# Edits to a minibinder against a DNA-binding response regulator

The target is a DNA-binding response regulator from Pseudomonadota.

Target sequence: MDVSATAPSDVTKVLIIDDDPIICAIATRILSEAGYDVICVANGEDAMDIAWYEAPDIVLLDCGLPGKPGMTLLNEFRASARFRAIPIVMMTSRRSQWSERIAREHGANAYIRKPFDARNLLIEVARVFSGL

Starting minibinder: GEVELSARAVREFGFRRYFELELRYRGTPVRFYLTRRQYRRFRAIYEFLRRNPREDDERFREALEILRRLLEAYERAERRARQ

Structure prediction before any mutation:
């Protein structure tokens, strides 16, 4: 019995948290064409509240969010009883601030460089979702 | 039409008001949560990139088209909310 299932759809829902409008548009096109339901949030500050409202199945999280760092938000998801097991794919345009190992140690399920090609994005999203 | 809008003036998360916008692309809905500040930033970035194309990349051009439609949807929703 799933109390959070208020939407009529069985479609996998992806929440994208990234303040770059082009990345949001690219990811949106790729994922929506593959049949995912997509929500985009350009602000890390309220991302947890929006996640509670939308009840996503997967999160794509930008490492370099202004204001609230992506690591902080990753820790918030993992501290939440509701979202502690949600698949999270970290997204980065740079490697000097984050290593893949450190992100995984803090609970990220995968790590992908921006901008993505469609194949890479879809493979990673499918992998982390099915690995649950 | 091909673009459907859901404009609620009208989600408060923290102390911020968000427009919830829905775009349909080939029948698949996508939802965006934008504050007015974020809209203005997105608009400025769009205008810069439109005037200063950096790449001949079809994926980039398609992303710009999606962004254009999102901004138009926001503007339409904002006008409707003022009535």
């Amino acid at each position: 019995m799933d109390v959070s299932a208020t939407a009529p759809s069985d479609v996998t829902k992806v929440l994208i948290i990234d303040d770059d409008p082009i990345i949001c548009a690219i990811a949106t096109r790729i994922l929506s064409e593959a049949g995912y339901d997509v929500i985009c949030v350009a602000n890390g500050e309220d991302a947890m509240d929006i996640a509670w409202y939308e009840a996503p199945d997967i999160v794509l999280l930008d490492c370099g969010l202004p204001g609230k760092p992506g690591m902080t938000l990753l820790n918030e998801f993992r501290a939440s009883a509701r979202f502690r097991a949600i698949p999270i794919v970290m997204m980065t345009s740079r490697r000097s601030q984050w290593s893949e190992r450190i992100a995984r140690e803090h609970g990220a399920n995968a790590y992908i460089r921006k901008p993505f090609d469609a194949r890479n994005l879809l493979i990673e999203v499918a992998r982390v979702f099915s690995g649950l | 039409g091909e673009v459907e809008l859901s404009a609620r003036a009208v989600r408060e998360f923290g102390f911020r008001r968000y427009f919830e916008l829905e775009l349909r692309y080939r029948g698949t809905p996508v939802r965006f949560y934008l504050t007015r500040r974020q809209y203005r930033r997105f608009r400025a970035i769009y205008e810069f990139l439109r005037r200063n194309p950096r790449e001949d990349d079809e994926r980039f051009r398609e992303a710009l088209e999606i962004l254009r439609r999102l901004l138009e949807a926001y503007e339409r929703a904002e006008r409707r909310a003022r009535q």

All structures and outcomes below are computed predictions, and none has been measured.

## 1. F13Y, F32Y

In this model, F13Y with F32Y appears to leave the binder far worse at binding the target. In the starting design, F13 on strand 1 rests against target D46, D49, I50 and Y53, and F32 on strand 3 touches target C40. The mutant has no reliable placement, so the contacts cannot show which added hydroxyl is at fault. The starting design remains the running best.

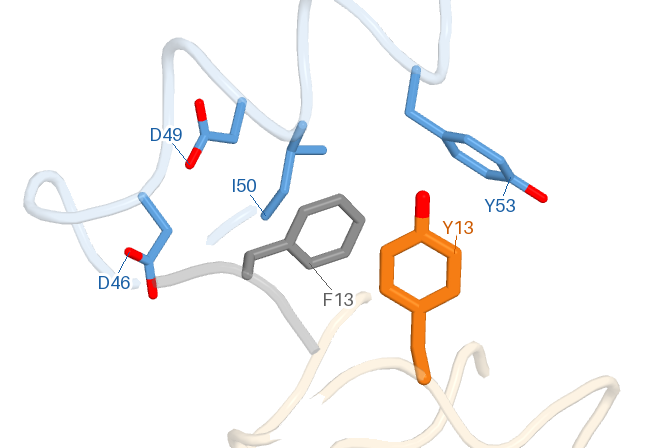
F13Y laid onto the earlier design's pose, with the old side chain gray, the new one orange, and target D46, D49, I50 and Y53 blue. In every panel, a dashed line is a polar contact in that particular model; the text counts only contacts that most of the models share.

## 2. Y18F, L49F, A63D, I66Q

With Y18F, L49F, A63D and I66Q, predicted affinity worsens sharply. Y18F removes the strand 2 hydroxyl that hydrogen-bonds to target N43 and D46. On the binder's helices, L49 and A63 originally touch target I22, A63 also meets I26, and I66 meets A25 and R29. A charge beside those isoleucines may be costly, but no dependable complex emerges and the edits cannot be separated.

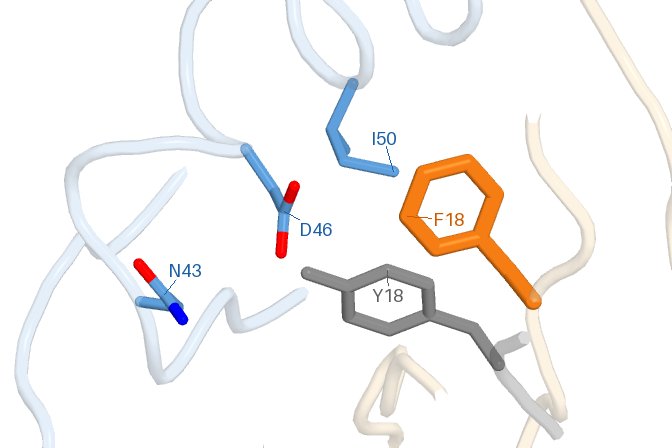
Y18F with target N43, D46 and I50.

## 3. F13I

Against the running best, the F13I mutant ranks lower for predicted binding. Isoleucine keeps target D49, I50 and Y53 but loses D46. Binder Q38 gains a hydrogen bond to target D46, while binder Y18 loses its bond to N43, and binder R16 and Y33 part from E45 and V41. The flat ring probably fits this target helix better than a branched chain.

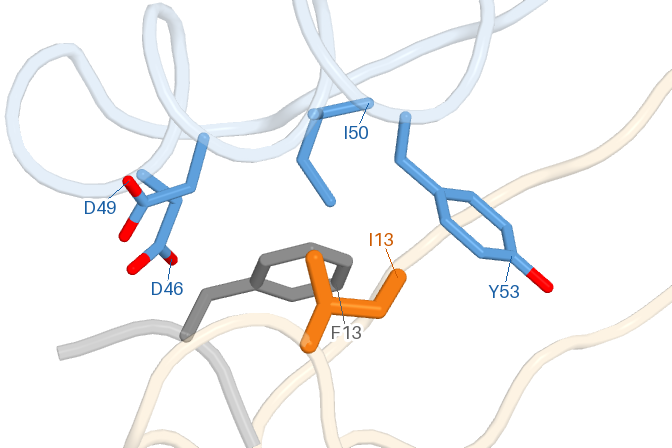
F13I beside target D46, D49, I50 and Y53.

## 4. R31W, Q38E, F60Y, I66V

R31W, Q38E, F60Y and I66V together leave the binder much worse at binding in the model. Binder R31 originally pairs its backbone with target V38 and C40 and forms salt bridges to D37 and E54, which tryptophan cannot make. The other edits face target A42 and N43, I22, and A25 and R29, respectively. The mutant's position is uncertain, so the lost charge is only one possible cause.

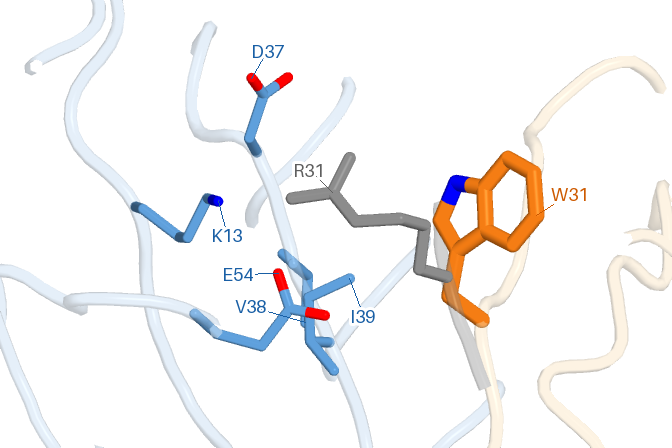
R31W with target K13, D37, V38, I39 and E54.

## 5. F13L

With F13L alone, computed affinity falls steeply. No trustworthy binding arrangement remains to compare with the contacts of F13. Since leucine is also hydrophobic, the target surface from D46 to Y53 seems to need the ring's size or shape as well.

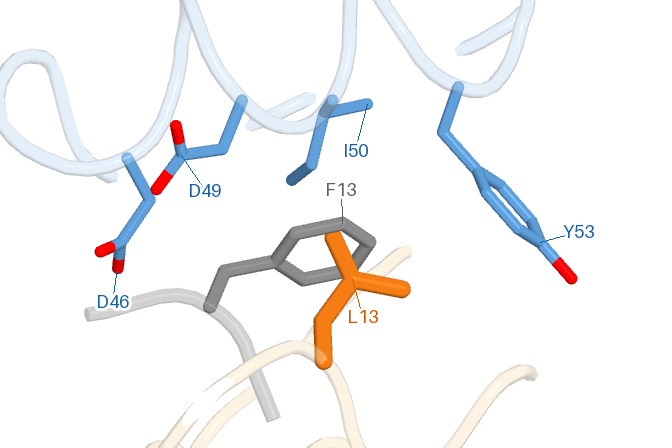
F13L with target D46, D49, I50 and Y53.

## 6. R59L

Compared with the running best, R59L ranks far higher for predicted binding. On binder helix 2, arginine touches target I26, whereas leucine reaches I26, R29 and I30. Leucine likely suits the isoleucines, and it removes a positive charge near target R29. Binder Y25 gains a hydrogen bond to that arginine and binder P29 meets target D37, although binder R31 loses its D37 salt bridge. This mutant becomes the running best.

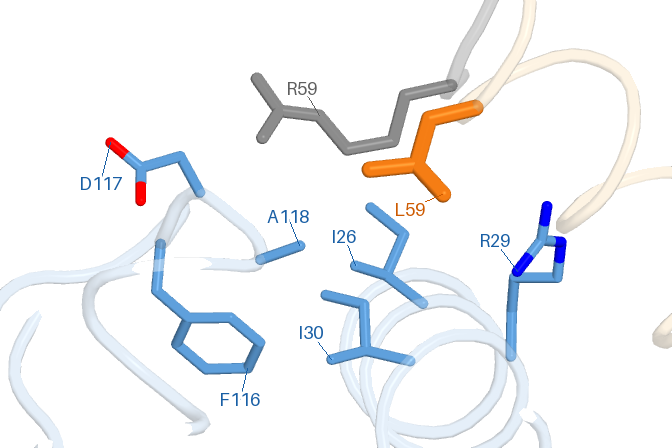
R59L with target I26, R29, I30, F116, D117 and A118.

## 7. F13I, Y25V, L59S, A63P

In the model, F13I, Y25V, L59S and A63P appear to weaken binding greatly. Binder S59 gives up target I26 and I30 and only grazes R29. Binder V25 loses the hydrogen bond to target R29, and I13 again loses D46. Binder P63 keeps alanine's contacts with target A25 and I26, though proline may strain the helix. Several of these changes could contribute.

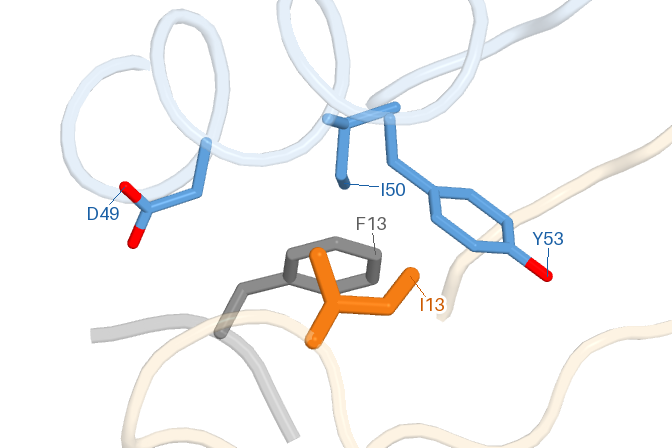
F13I with target D49, I50 and Y53, the old binder laid onto the new pose.

## 8. E62H

Predicted affinity worsens with E62H. Binder E62 on helix 2 lies against target R29 and forms a salt bridge with it. Histidine stays in contact but offers a hydrogen bond instead, which suggests that the negative charge matters.

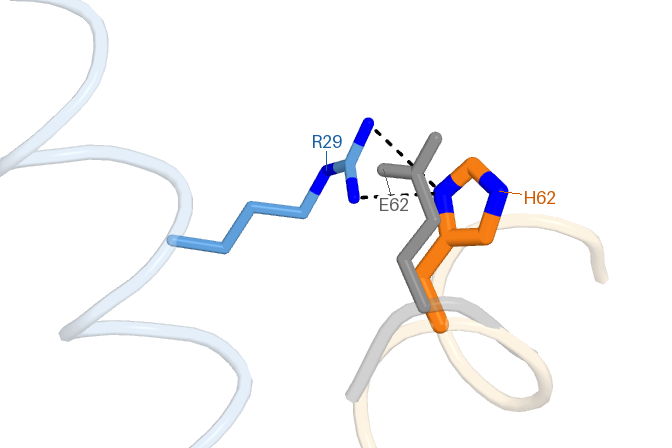
E62H beside target R29.

## 9. Q38E, L49F

The Q38E, L49F mutant ranks above the running best for modelled binding. On binder helix 1, E38 still touches target A42 and adds a hydrogen bond to N43, while F49 presents a larger hydrophobic side chain to target I22. Binder Y33 also regains contact with target V41. Either edit may be responsible, and both are carried forward. Each appeared earlier in a losing combination, so a group's failure does not condemn every member.

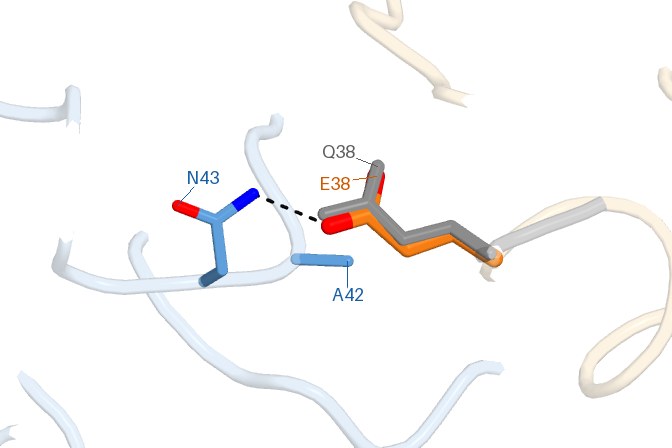
Q38E with target A42 and N43.

## 10. F13L

On the updated running best, F13L is predicted to leave the binder worse at binding. Leucine retains target D46, D49 and I50 but misses Y53, and binder R11 loses its hydrogen bond to that tyrosine. A new bond from binder T28 to the backbone of target S32 apparently does not compensate.

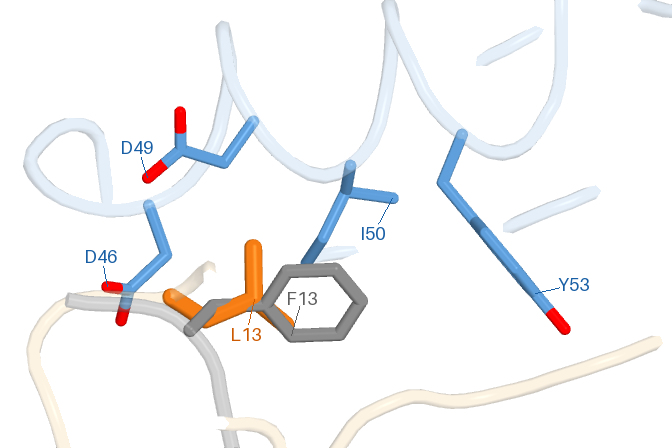
F13L beside target D46, D49, I50 and Y53.

## 11. E38L, E62H

With E38L and E62H, computed affinity drops. Binder L38 still touches target A42 but cannot hydrogen-bond to N43 through its side chain, and H62 again gives up the salt bridge to target R29. Because E62H is unfavorable alone, the separate cost of E38L is unknown.

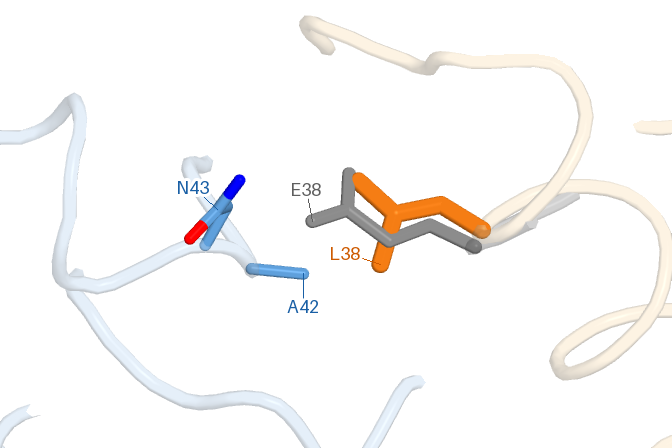
E38L with target A42 and N43.

## 12. F13N, Y33Q, L59E, L64G

The mutant carrying F13N, Y33Q, L59E and L64G ranks far below the running best for predicted binding. Binder Y33 normally sits among target I39, V41, I50, Y53 and E54 and hydrogen-bonds to E54. That ring, F13 and L59 all give way to polar side chains, while glycine may loosen helix 2. Lost hydrophobic contact is a plausible cause, but the mutant cannot be placed with confidence.

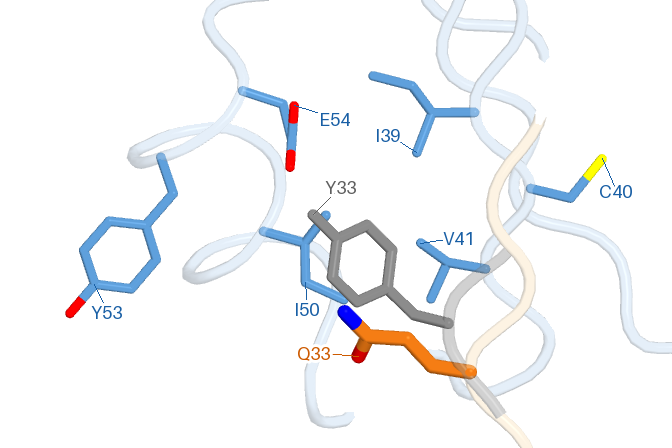
Y33Q with target I39, C40, V41, I50, Y53 and E54.

## 13. R31E, Y33T, E38D, F42Y

In this model, R31E, Y33T, E38D and F42Y appear to make binding far worse. R31E puts a negative charge where arginine bridged to target E54, and Y33T removes the broadly contacting ring. E38D shortens the partner of target N43, and F42Y adds a hydroxyl near target P21 and A42. No reliable complex is available to distinguish these effects.

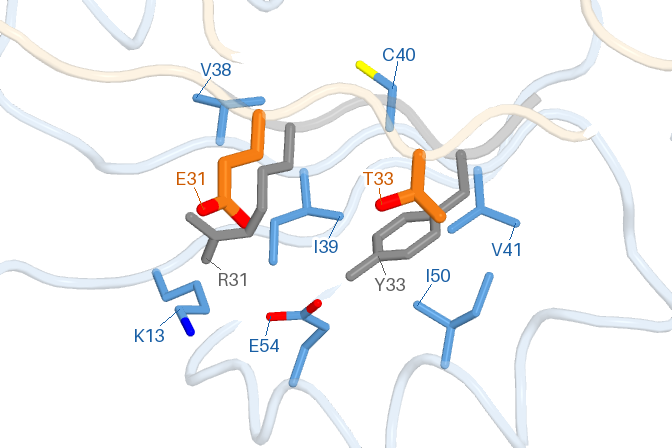
Y33T and R31E with target K13, V38, I39, C40, V41, I50 and E54.

## 14. F13Y, L59V

Expected affinity worsens greatly with F13Y and L59V. Binder Y13 keeps target D46 and D49 but loses I50 and Y53, and binder Y33 also parts from Y53. The shorter V59 no longer reaches target I30. Both edits look conservative, yet each sheds hydrophobic contact, and either may explain the loss.

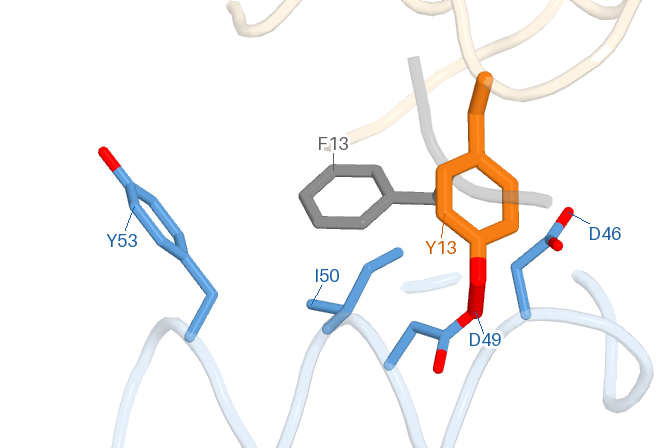
F13Y with target D46, D49, I50 and Y53.

## 15. V10F, L21I, P29R, E62D

Against the running best, the V10F, L21I, P29R and E62D mutant ranks higher for predicted binding. Binder R29 keeps the backbone pairing with target V38 and replaces proline's contact with D37 by a hydrogen bond from its backbone, plausibly using the NH that proline lacks. Neighboring binder T28 gains a hydrogen bond to target S32 and contact with G35.

Binder D62 preserves the salt bridge to target R29, while F10 and I21 make no consistent contact with the target. No edit is isolated, and all four are carried forward.

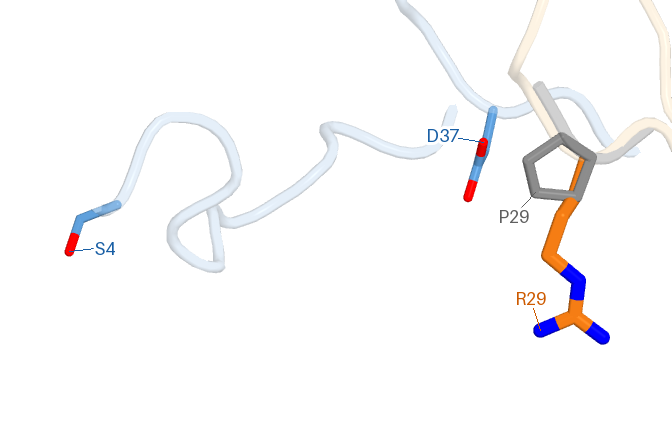
P29R with target S4 and D37.

## 16. F13L, D62T

F13L with D62T leaves the binder worse at binding in the model. Binder L13 loses target D46 and Y53, and T62 touches target R29 without a salt bridge. Both changes echo earlier losses at these positions, though their shares here are unknown.

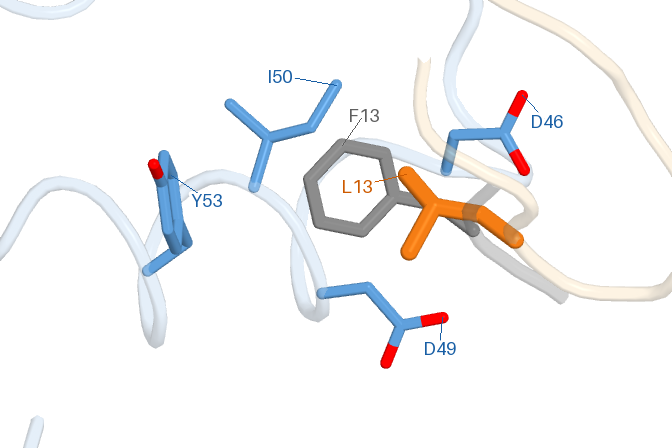
F13L with target D46, D49, I50 and Y53.

## 17. R41N, R69N

With R41N and R69N, predicted affinity is about the same. Binder R41, which began with a salt bridge to target D19, only brushes it in the running best, and N41 likewise skims D19 and P21. Binder position 69 has no lasting target contact either way. Both sites seem peripheral, and the edits are not kept.

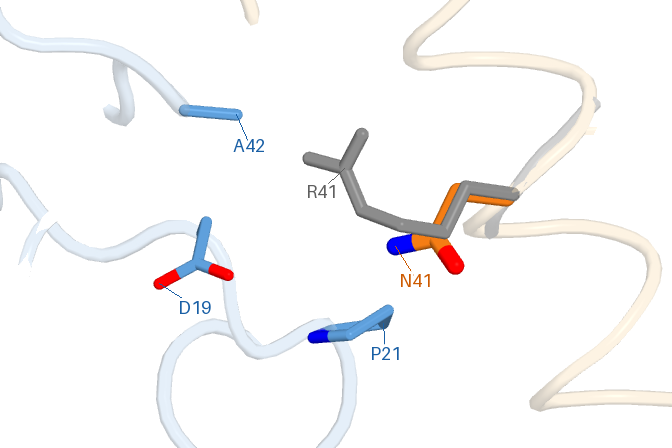
R41N with target D19, P21 and A42.

## Final design and target preferences

The best design overall is mutant 15, which carries V10F, L21I, P29R, Q38E, L49F, R59L and E62D. Its predicted binding is far better than that of the start, and its interface is modelled with confidence.

Final sequence: GEVELSARAFREFGFRRYFEIELRYRGTRVRFYLTRREYRRFRAIYEFFRRNPREDDELFRDALEILRRLLEAYERAERRARQ

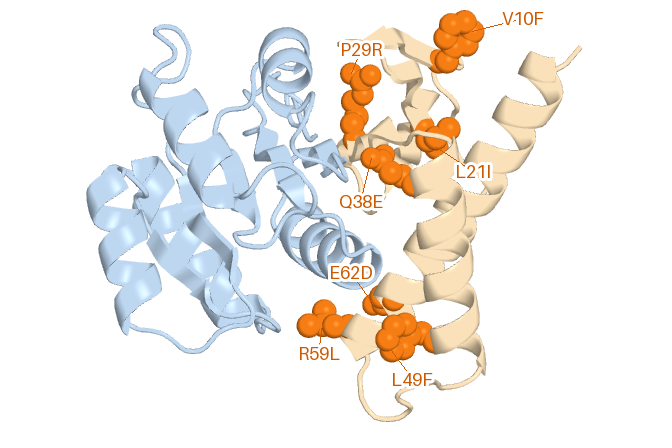
The final complex, with the target pale blue, the binder pale orange and side chains that differ from the start as orange spheres.

The predictions favor a binder whose strand 3 pairs with target V38 and C40 through the backbone of positions 29, 31 and 33, with aromatic rings against target I50 and Y53. Phenylalanine at binder position 13 outperforms leucine and isoleucine. Binder Y18, R31 and Y33 supply polar contacts that appear worth keeping, although they were changed only in groups.

On the binder's helices, the predictions favor leucine at 59, near target I30, and an acidic side chain at 62, opposite target R29. Glutamate at 38, facing target N43, and phenylalanine at 49, facing I22, are supported as a pair. The predictions argue against replacing F13 or neutralizing position 62 and, on the weaker evidence of combined edits, against a shorter or polar side chain at 59 or loss of the ring at 33.